The target was a CHC2 zinc finger domain-containing protein from Emergencia timonensis, possibly a single domain of it. The site lay mainly on its C-terminal helices, where aromatic and aliphatic side chains are interspersed with charged ones. The binder was a 76-residue minibinder with two helices.

Target sequence: MNMTAEKITEQVTVPMVLSRYGYSISPKKRIPCPLHSGKDPNFCYTDKVFHCWTCGAKGNVISLTMQLHGITFPQALIRLNTDFGLGLPAQKPTIRERQQLIENKRVLAAFRKWMTEKERLYGGLCVLHRELWRRITAEEADEETVLFQQELEEWLQENIGEVVQPWQI

Starting binder sequence: MKLLKQLLKMLKKNQKMLKKIIKLMKKIGKKIKKGKSKKTTKDYKKLYKLFKKHNKVNPKTIKIIEKLIEKIKKAA

In silico complex, binder last:
């Protein structure tokens, strides 16, 4: 049943979704991505669609709502209909759908904590790499430190900018 | 330095856990794309457990990183 989805996409824009759920918008229509923890403004949008050039997330207002909240397509329709007061026909969630919503909320909370901790870890390792580099270039570091800094650089390169959205469609 | 070796071990474990999380996320995404979203409940439960496990380890790793940075700055 996609008539409700069509009406939602006609009435709700990407900036409206971002603002409604506490995210920044920009006159340049580029912001740091709300779906991964990067600071670069690589999340681009129009009124109808979004695309993050870093993590590859893309879609419309419904899929954005799905990905922001870790919820299914039917749950996103209900969420948008309710949150924007659209008054569109909607079925109440079943018991199974409510249980799935609770589980998705737990997974989303754990995922957001994981993204935050991953960003903190990566940032801390970048600082460490820089401080070790200073000591190495000043010839104040032993061989073990130099070898570690090489391993750290490889780890940073392998893990740079990687973002996964478990509800990407 | 002992902390450097400890941190390297923790990073290698971190990489293993990260790969498991990413693989499972991709599996869930494939099921959703194929319209098999009803068959993802067990995968979401497993993913939650992996996130929790990783979220317990990361603060310990961050503390080690902070100690190392502090020691290096003091030695300068």
């Amino acid at each position: 049943m996609n008539m409700t989805a069509e009406k939602i996409t006609e009435q709700v824009t990407v900036p409206m979704v971002l603002s409604r759920y506490g995210y920044s918008i920009s006159p340049k229509k580029r912001i740091p991505c709300p779906l991964h923890s990067g600071k670069d403004p690589n999340f681009c949008y129009t009124d109808k669609v979004f695309h993050c050039w870093t993590c590859g997330a893309k879609g419309n207002v419904i899929s954005l709502t799905m990905q922001l909240h870790g919820i299914t397509f039917p749950q996103a329709l209900i969420r948008l209909n309710t949150d924007f007061g659209l008054g569109l026909p909607a079925q109440k969630p079943t018991i199974r759908e409510r249980q799935q919503l609770i589980e998705n909320k737990r997974v989303l909370a754990a995922f957001r904590k994981w993204m935050t901790e991953k960003e903190r870890l990566y940032g801390g390792l970048c600082v460490l790499h820089r401080e070790l580099w200073r000591r190495i270039t000043a010839e104040e570091a032993d061989e073990e430190t130099v070898l570690f800094q090489q391993e750290l650089e490889e780890w940073l390169q392998e893990n740079i900018g990687e973002v996964v959205q478990p509800w990407q469609i | 330095m002992k902390l450097l070796k400890q941190l390297l071990k923790m990073l290698k474990k971190n990489q293993k856990m990260l790969k498991k999380i990413i693989k499972l996320m991709k599996k869930i995404g494939k099921k959703i794309k194929k319209g098999k979203s009803k068959k993802t409940t067990k995968d979401y439960k497993k993913l939650y457990k992996l996130f929790k496990k990783h979220n317990k380890v990361n603060p310990k790793t961050i503390k080690i990183i902070e100690k190392l940075i502090e020691k290096i700055k003091k030695a300068a």

All structures and outcomes below were computed, and none was measured in an assay. Each mutation was made in the binder, and each mutant was compared with the parent sequence, meaning the best design up to that point.

## Mutant 1: I32M + T61V

Binder Ile32, in helix 1, lay against target Ile169, and Thr61, in helix 2, against target Leu121. Here the mutations raised predicted binding, and both were carried forward. Each new residue kept the same partner. Valine replaces threonine's hydroxyl with a methyl, which plausibly suited the nonpolar leucine, although Met32 may also have contributed.

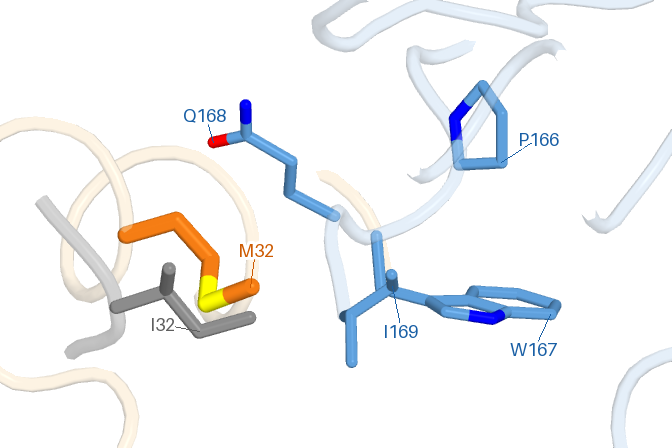
I32M near target Trp167 and Ile169, with the old side chain gray, the new one orange and target residues blue. Here and below, any dashes link polar atoms that lie close in one sampled model; the discussion ignores those that don't recur across predictions.

## Mutant 2: L7F + I62E

Binder Leu7 touched target Phe148, while Ile62 rested on target Arg120 and Leu121. Predicted binding strength was lower than for the parent sequence, which was retained. Phe7 additionally reached target Leu125. Glu62 kept both partners but brought a negative charge close to target Glu117, a likely source of repulsion.

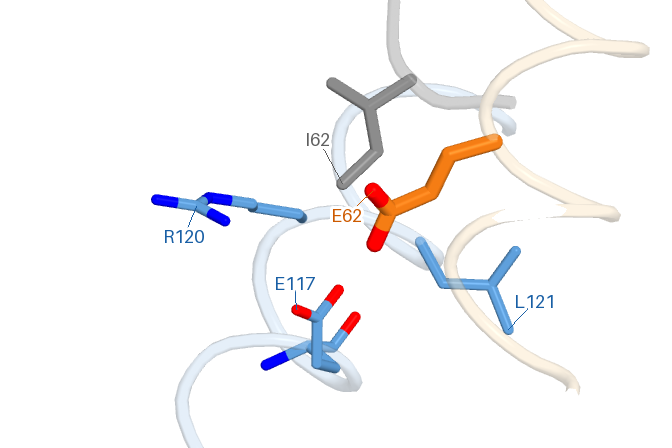
I62E with target Glu117, Arg120 and Leu121.

## Mutant 3: M1S + N58S + K73R

Binder Met1 grazed target Glu144, and in helix 2 Asn58 and Lys73 contacted target Glu117 and Glu131, respectively. As a result of the mutations, predicted affinity increased, and all three entered the parent sequence. Ser1 made a backbone hydrogen bond to Glu144, Ser58 a hydrogen bond to Glu117, and Arg73 a salt bridge with Glu131. Pairing with these target carboxylates probably helped, but no single mutation could be credited.

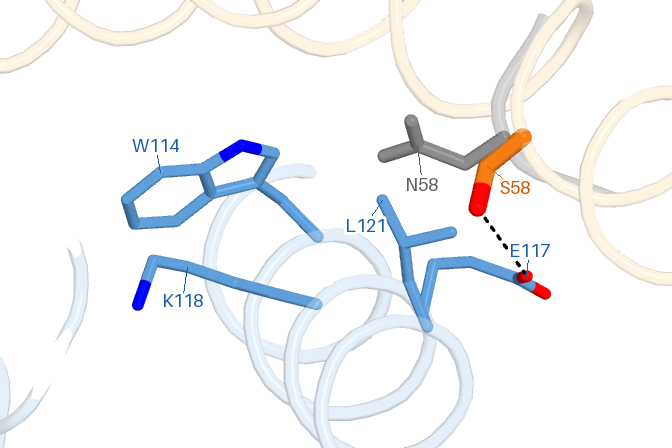
N58S with target Trp114, Glu117, Lys118 and Leu121.

## Mutant 4: G29V + I69F

Binder Gly29 shared a backbone hydrogen bond with target Pro166, and Ile69 sat against target Val127 and Leu128. When these mutations were made, predicted binding went down sharply, and both were discarded. The complex could not be modelled with confidence, so no new contacts could be assigned. Either larger side chain may have crowded a close fit.

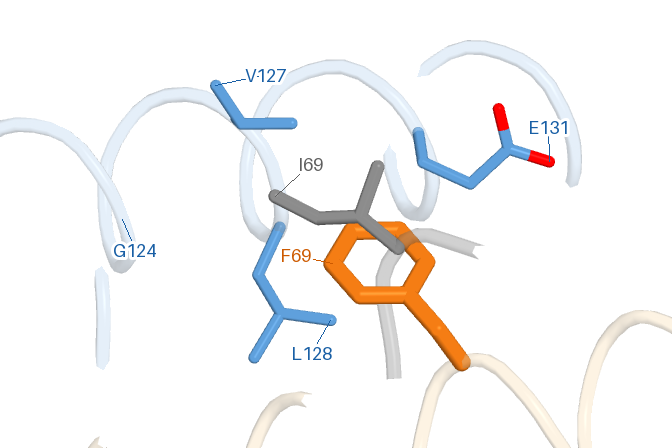
I69F with target Gly124, Val127, Leu128 and Glu131.

## Mutant 5: L4Q + N14F

In binder helix 1, Leu4 contacted target Phe148, while Asn14 only brushed target Leu121 and Trp155. Here the pair raised predicted binding and joined the parent sequence. Gln4 stayed on Phe148, and Phe14 settled against target Lys118, Leu121 and Trp155. The ring probably filled an underused hydrophobic patch, though its effect was not tested alone.

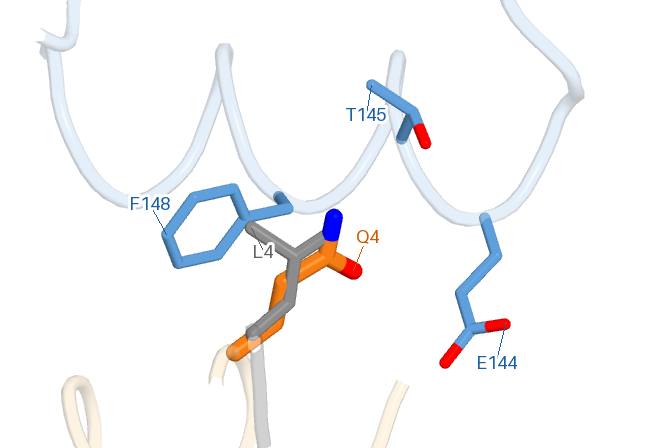
L4Q with target Glu144, Thr145 and Phe148.

## Mutant 6: L8I + K12F + L18F

Binder Leu8 touched target Phe148 and Glu151, Lys12 grazed target Trp155, and Leu18 lay on target Trp114. Modelled binding for this mutant was weaker than for the parent sequence, and it was set aside. Ile8 lost Glu151, and Phe12 remained peripheral. Phe18 reached target Lys118 and Trp155 while binder Phe14 lost both, suggesting that the two rings competed for one space.

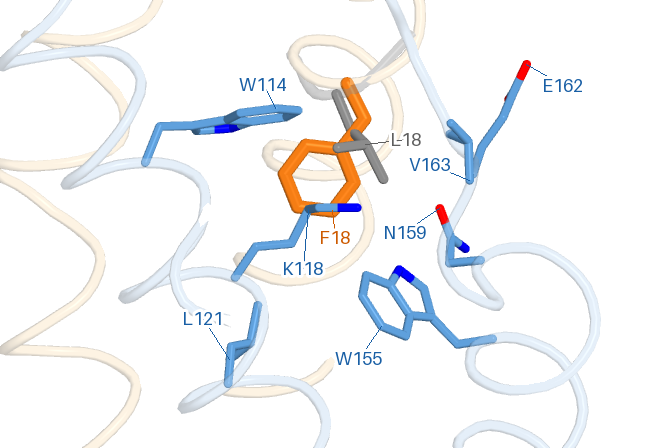
L18F with target residues including Trp114, Lys118 and Trp155.

## Mutant 7: H54T + L68F

In binder helix 2, His54 contacted target Trp114 and Lys118, and Leu68 contacted target Leu128 and Phe148. With these mutations, expected affinity decreased, so neither was kept. The shorter Thr54 no longer reached Lys118, and Phe68 added bulk without finding a new partner. Binder Phe14 also left Lys118, so poorer coverage there may have mattered.

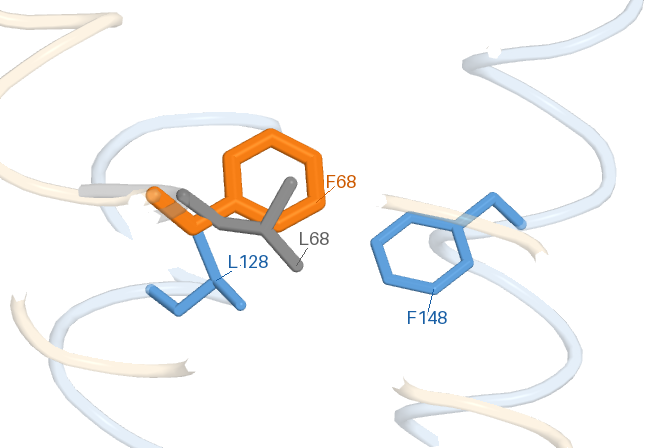
L68F with target Leu128 and Phe148.

## Mutant 8: N55T + I65T

Binder Asn55 hydrogen-bonded to the backbone of target Ala110 and touched target Lys113 and Trp114. Ile65 covered target Gly124, Leu125 and Leu128. On introducing both threonines, predicted binding went down, and the parent sequence stood. Thr55 touched Lys113 and target Glu117 but lost the hydrogen bond and Trp114. Thr65 kept its partners, although its hydroxyl probably suited that nonpolar surface poorly.

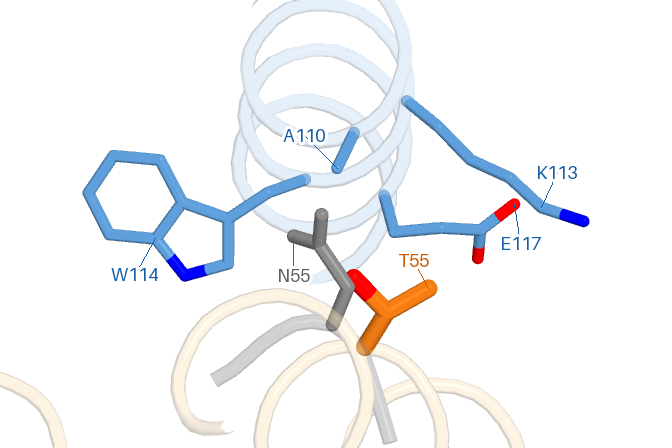
N55T with target Ala110, Lys113, Trp114 and Glu117.

## Mutant 9: Q4T + I22N

Binder Gln4 rested on target Phe148, and Ile22, further along helix 1, on target Glu162 and Trp167. Here the mutations lowered predicted binding and were dropped. Thr4 still touched Phe148. Asn22 hydrogen-bonded to Glu162 but gave up Trp167, and binder Phe14 lost target Lys118 and Trp155. The new bond apparently did not repay the lost packing.

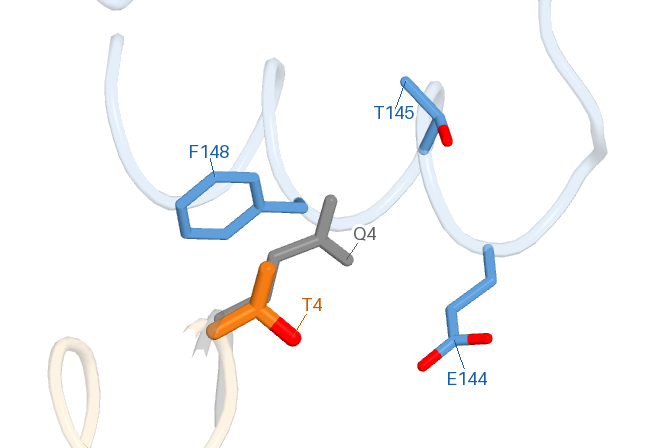
Q4T with target Glu144, Thr145 and Phe148.

## Mutant 10: L7I + I62P

Binder Leu7 lay against target Phe148, and Ile62 against target Arg120 and Leu121. Computed binding strength was far below that of the parent sequence, which remained in place. Ile7 retained its contact, whereas Pro62 lost Leu121. Proline cannot donate a backbone hydrogen bond and may also have distorted helix 2.

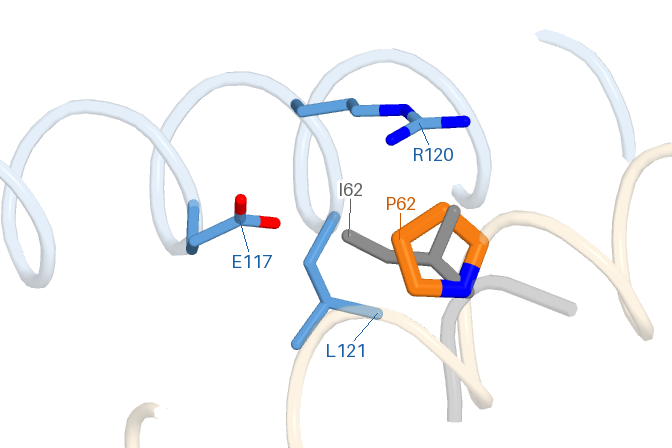
I62P with target Glu117, Arg120 and Leu121.

## Mutant 11: I22H + F51L

Binder Ile22 touched target Glu162 and Trp167, while Phe51, in helix 2, covered target Ala110, Phe111 and Trp114. Predicted affinity decreased as a result of this pair, and it was not adopted. His22 traded both partners for Trp114, and binder Lys26 also lost Trp167. Leu51 kept its contacts but presumably filled the aromatic patch less fully.

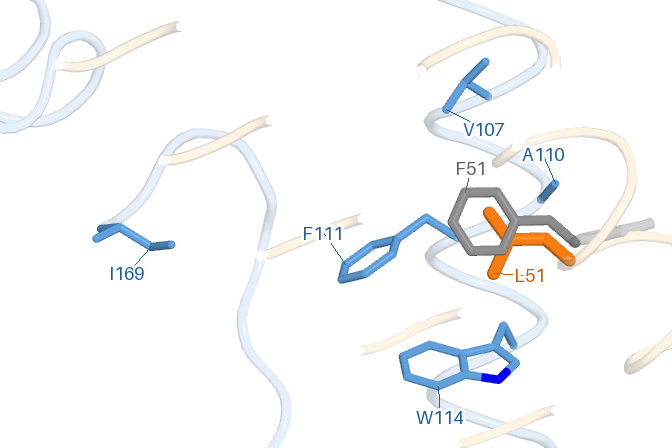
F51L with target residues including Ala110, Phe111 and Trp114.

## Mutant 12: N55T + I62L

Binder Asn55 bonded to the target Ala110 backbone beside Lys113 and Trp114, and Ile62 contacted target Arg120 and Leu121. Once these mutations were made, modelled binding went down, leaving the parent sequence unchanged. Leu62 preserved both contacts, but Thr55 touched only target Glu117, to which binder Ser58 lost its hydrogen bond. As in mutant 8, threonine seemed unable to reproduce the asparagine's backbone bond.

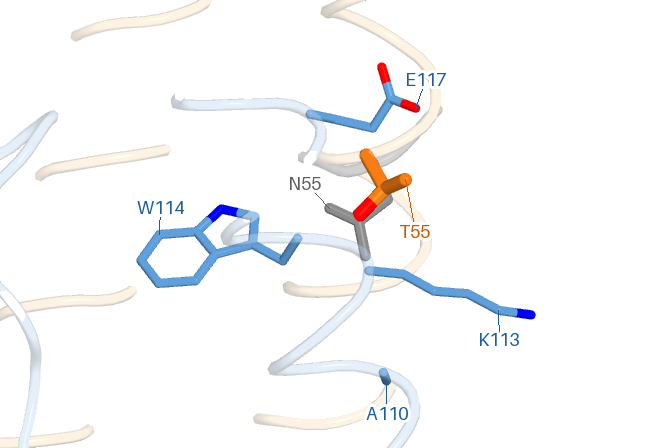
N55T with target Ala110, Lys113, Trp114 and Glu117.

## Mutant 13: R73Q + A76R

At the binder's C terminus, Arg73 formed a salt bridge with target Glu131, and Ala76 grazed target Arg135. Here the mutations kept predicted binding about steady, and the parent sequence was retained. Gln73 scarcely reached Glu131, and Arg76 approached the like-charged target Arg134. Tolerance of both changes suggested that charge pairing at this end mattered little.

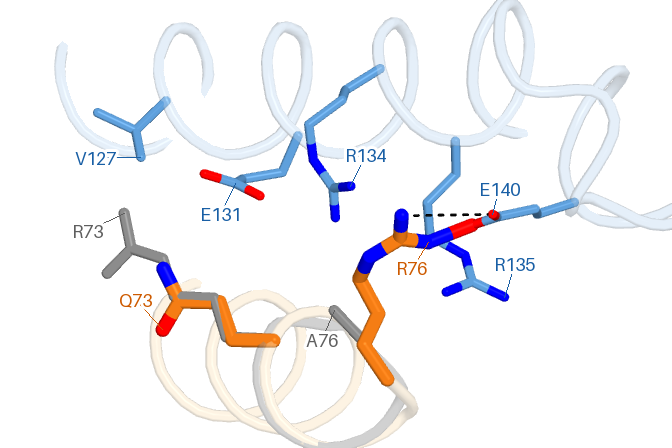
R73Q + A76R with target residues including Glu131, Arg134 and Arg135.

## Mutant 14: S1K + L11R + N55Q

Binder Ser1 made a backbone hydrogen bond to target Glu144. Leu11 touched target Leu125 and Trp155, with a backbone hydrogen bond to the latter, and Asn55 engaged target Ala110, Lys113 and Trp114. Binding was predicted to be much weaker than for the parent sequence, and the mutant was rejected. Lys1 lost its bond, while Gln55 kept the Ala110 bond but left Trp114. Arg11 formed salt bridges with target Glu151 and Glu158 yet lost Leu125, probably a poor exchange for hydrophobic packing.

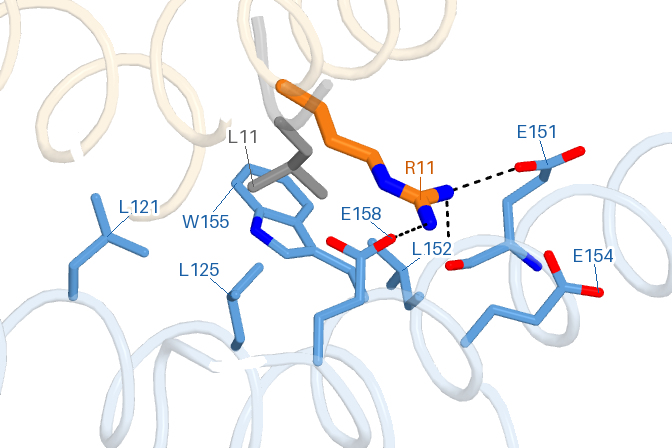
L11R with target residues including Leu125, Glu151, Trp155 and Glu158.

## Mutant 15: L11H + M25L + K26R

In binder helix 1, Leu11 contacted target Leu125 and Trp155, Met25 spanned target Trp114, Trp167 and Ile169, and Lys26 touched Trp167. Following these mutations, expected affinity decreased steeply, and none was kept. His11 hydrogen-bonded to Trp155 but, like Arg11, lost Leu125. Leu25 gained target Phe111 and Gln168, and Arg26 paired with target Glu162, but both left Trp167. Uncovering these two hydrophobic residues may explain the decline.

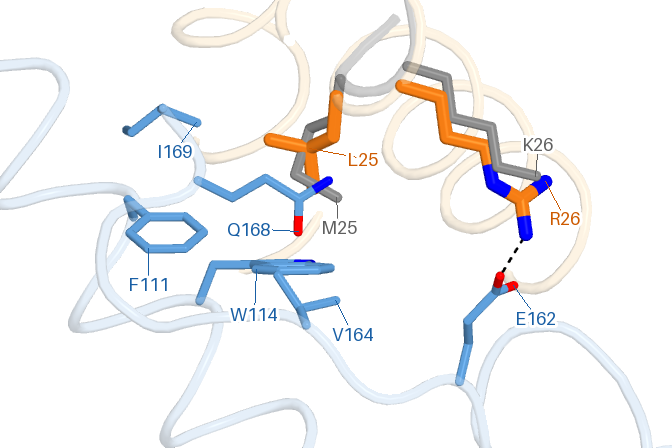
M25L + K26R with target residues including Phe111, Trp114, Glu162 and Ile169, the old binder laid onto the new pose.

## Mutant 16: L18R + R73Y

Binder Leu18 lay on target Trp114, and Arg73 was salt-bridged to target Glu131. When both were replaced, predicted binding went down, and the parent sequence stood. Tyr73 hydrogen-bonded to Glu131. Arg18 left Trp114 for a hydrogen bond to target Asn159 and a salt bridge with target Glu162, while binder Phe14 lost target Lys118 and Trp155. Since position 73 had tolerated glutamine, disturbed packing around position 18 was the likelier cause.

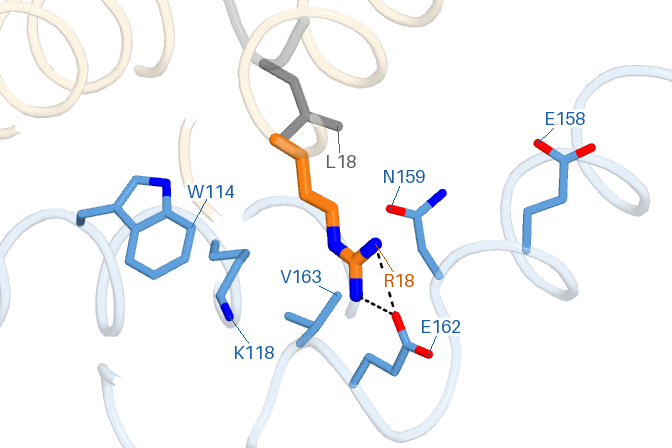
L18R with target residues including Trp114, Asn159 and Glu162.

## Final design

The best design was mutant 5, carrying M1S + L4Q + N14F + I32M + N58S + T61V + K73R. Its interface was modelled with confidence, and its predicted binding was far stronger than that of the starting binder.

Final binder sequence: SKLQKQLLKMLKKFQKMLKKIIKLMKKIGKKMKKGKSKKTTKDYKKLYKLFKKHNKVSPKVIKIIEKLIEKIRKAA

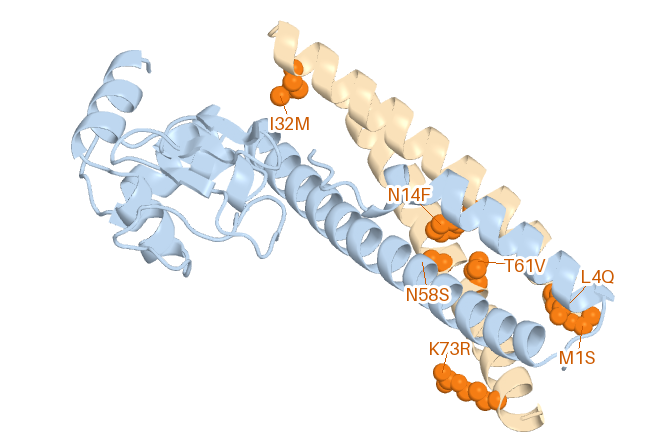
The final complex, with the target pale blue, the binder pale orange and side chains that differ from the start as orange spheres.

Although mutations were only tested in groups, the predictions favored continuous hydrophobic coverage by both helices. In binder helix 1, this meant leucines at 7 and 8 on target Phe148, Leu11 on target Leu125 and Trp155, and an aromatic ring at 14 against target Lys118, Leu121 and Trp155. Beyond these, Leu18, Ile22 and Met25 covered target Trp114 and Trp167. In binder helix 2, the predictions favored Phe51 on target Phe111 and Trp114, and aliphatic residues at 61, 62, 65, 68 and 69 along the target stretch from Leu121 to Leu128.

The favored polar residues were short, with binder Asn55 bonding to the target Ala110 backbone and Ser58 to target Glu117, whereas the salt bridge at binder position 73 appeared dispensable. The predictions argued against polar or charged replacements at binder positions 11, 18, 22 and 65, even when they made new bonds, against glutamate or proline at 62, and against extra bulk at 18 or at 29 and 69 together.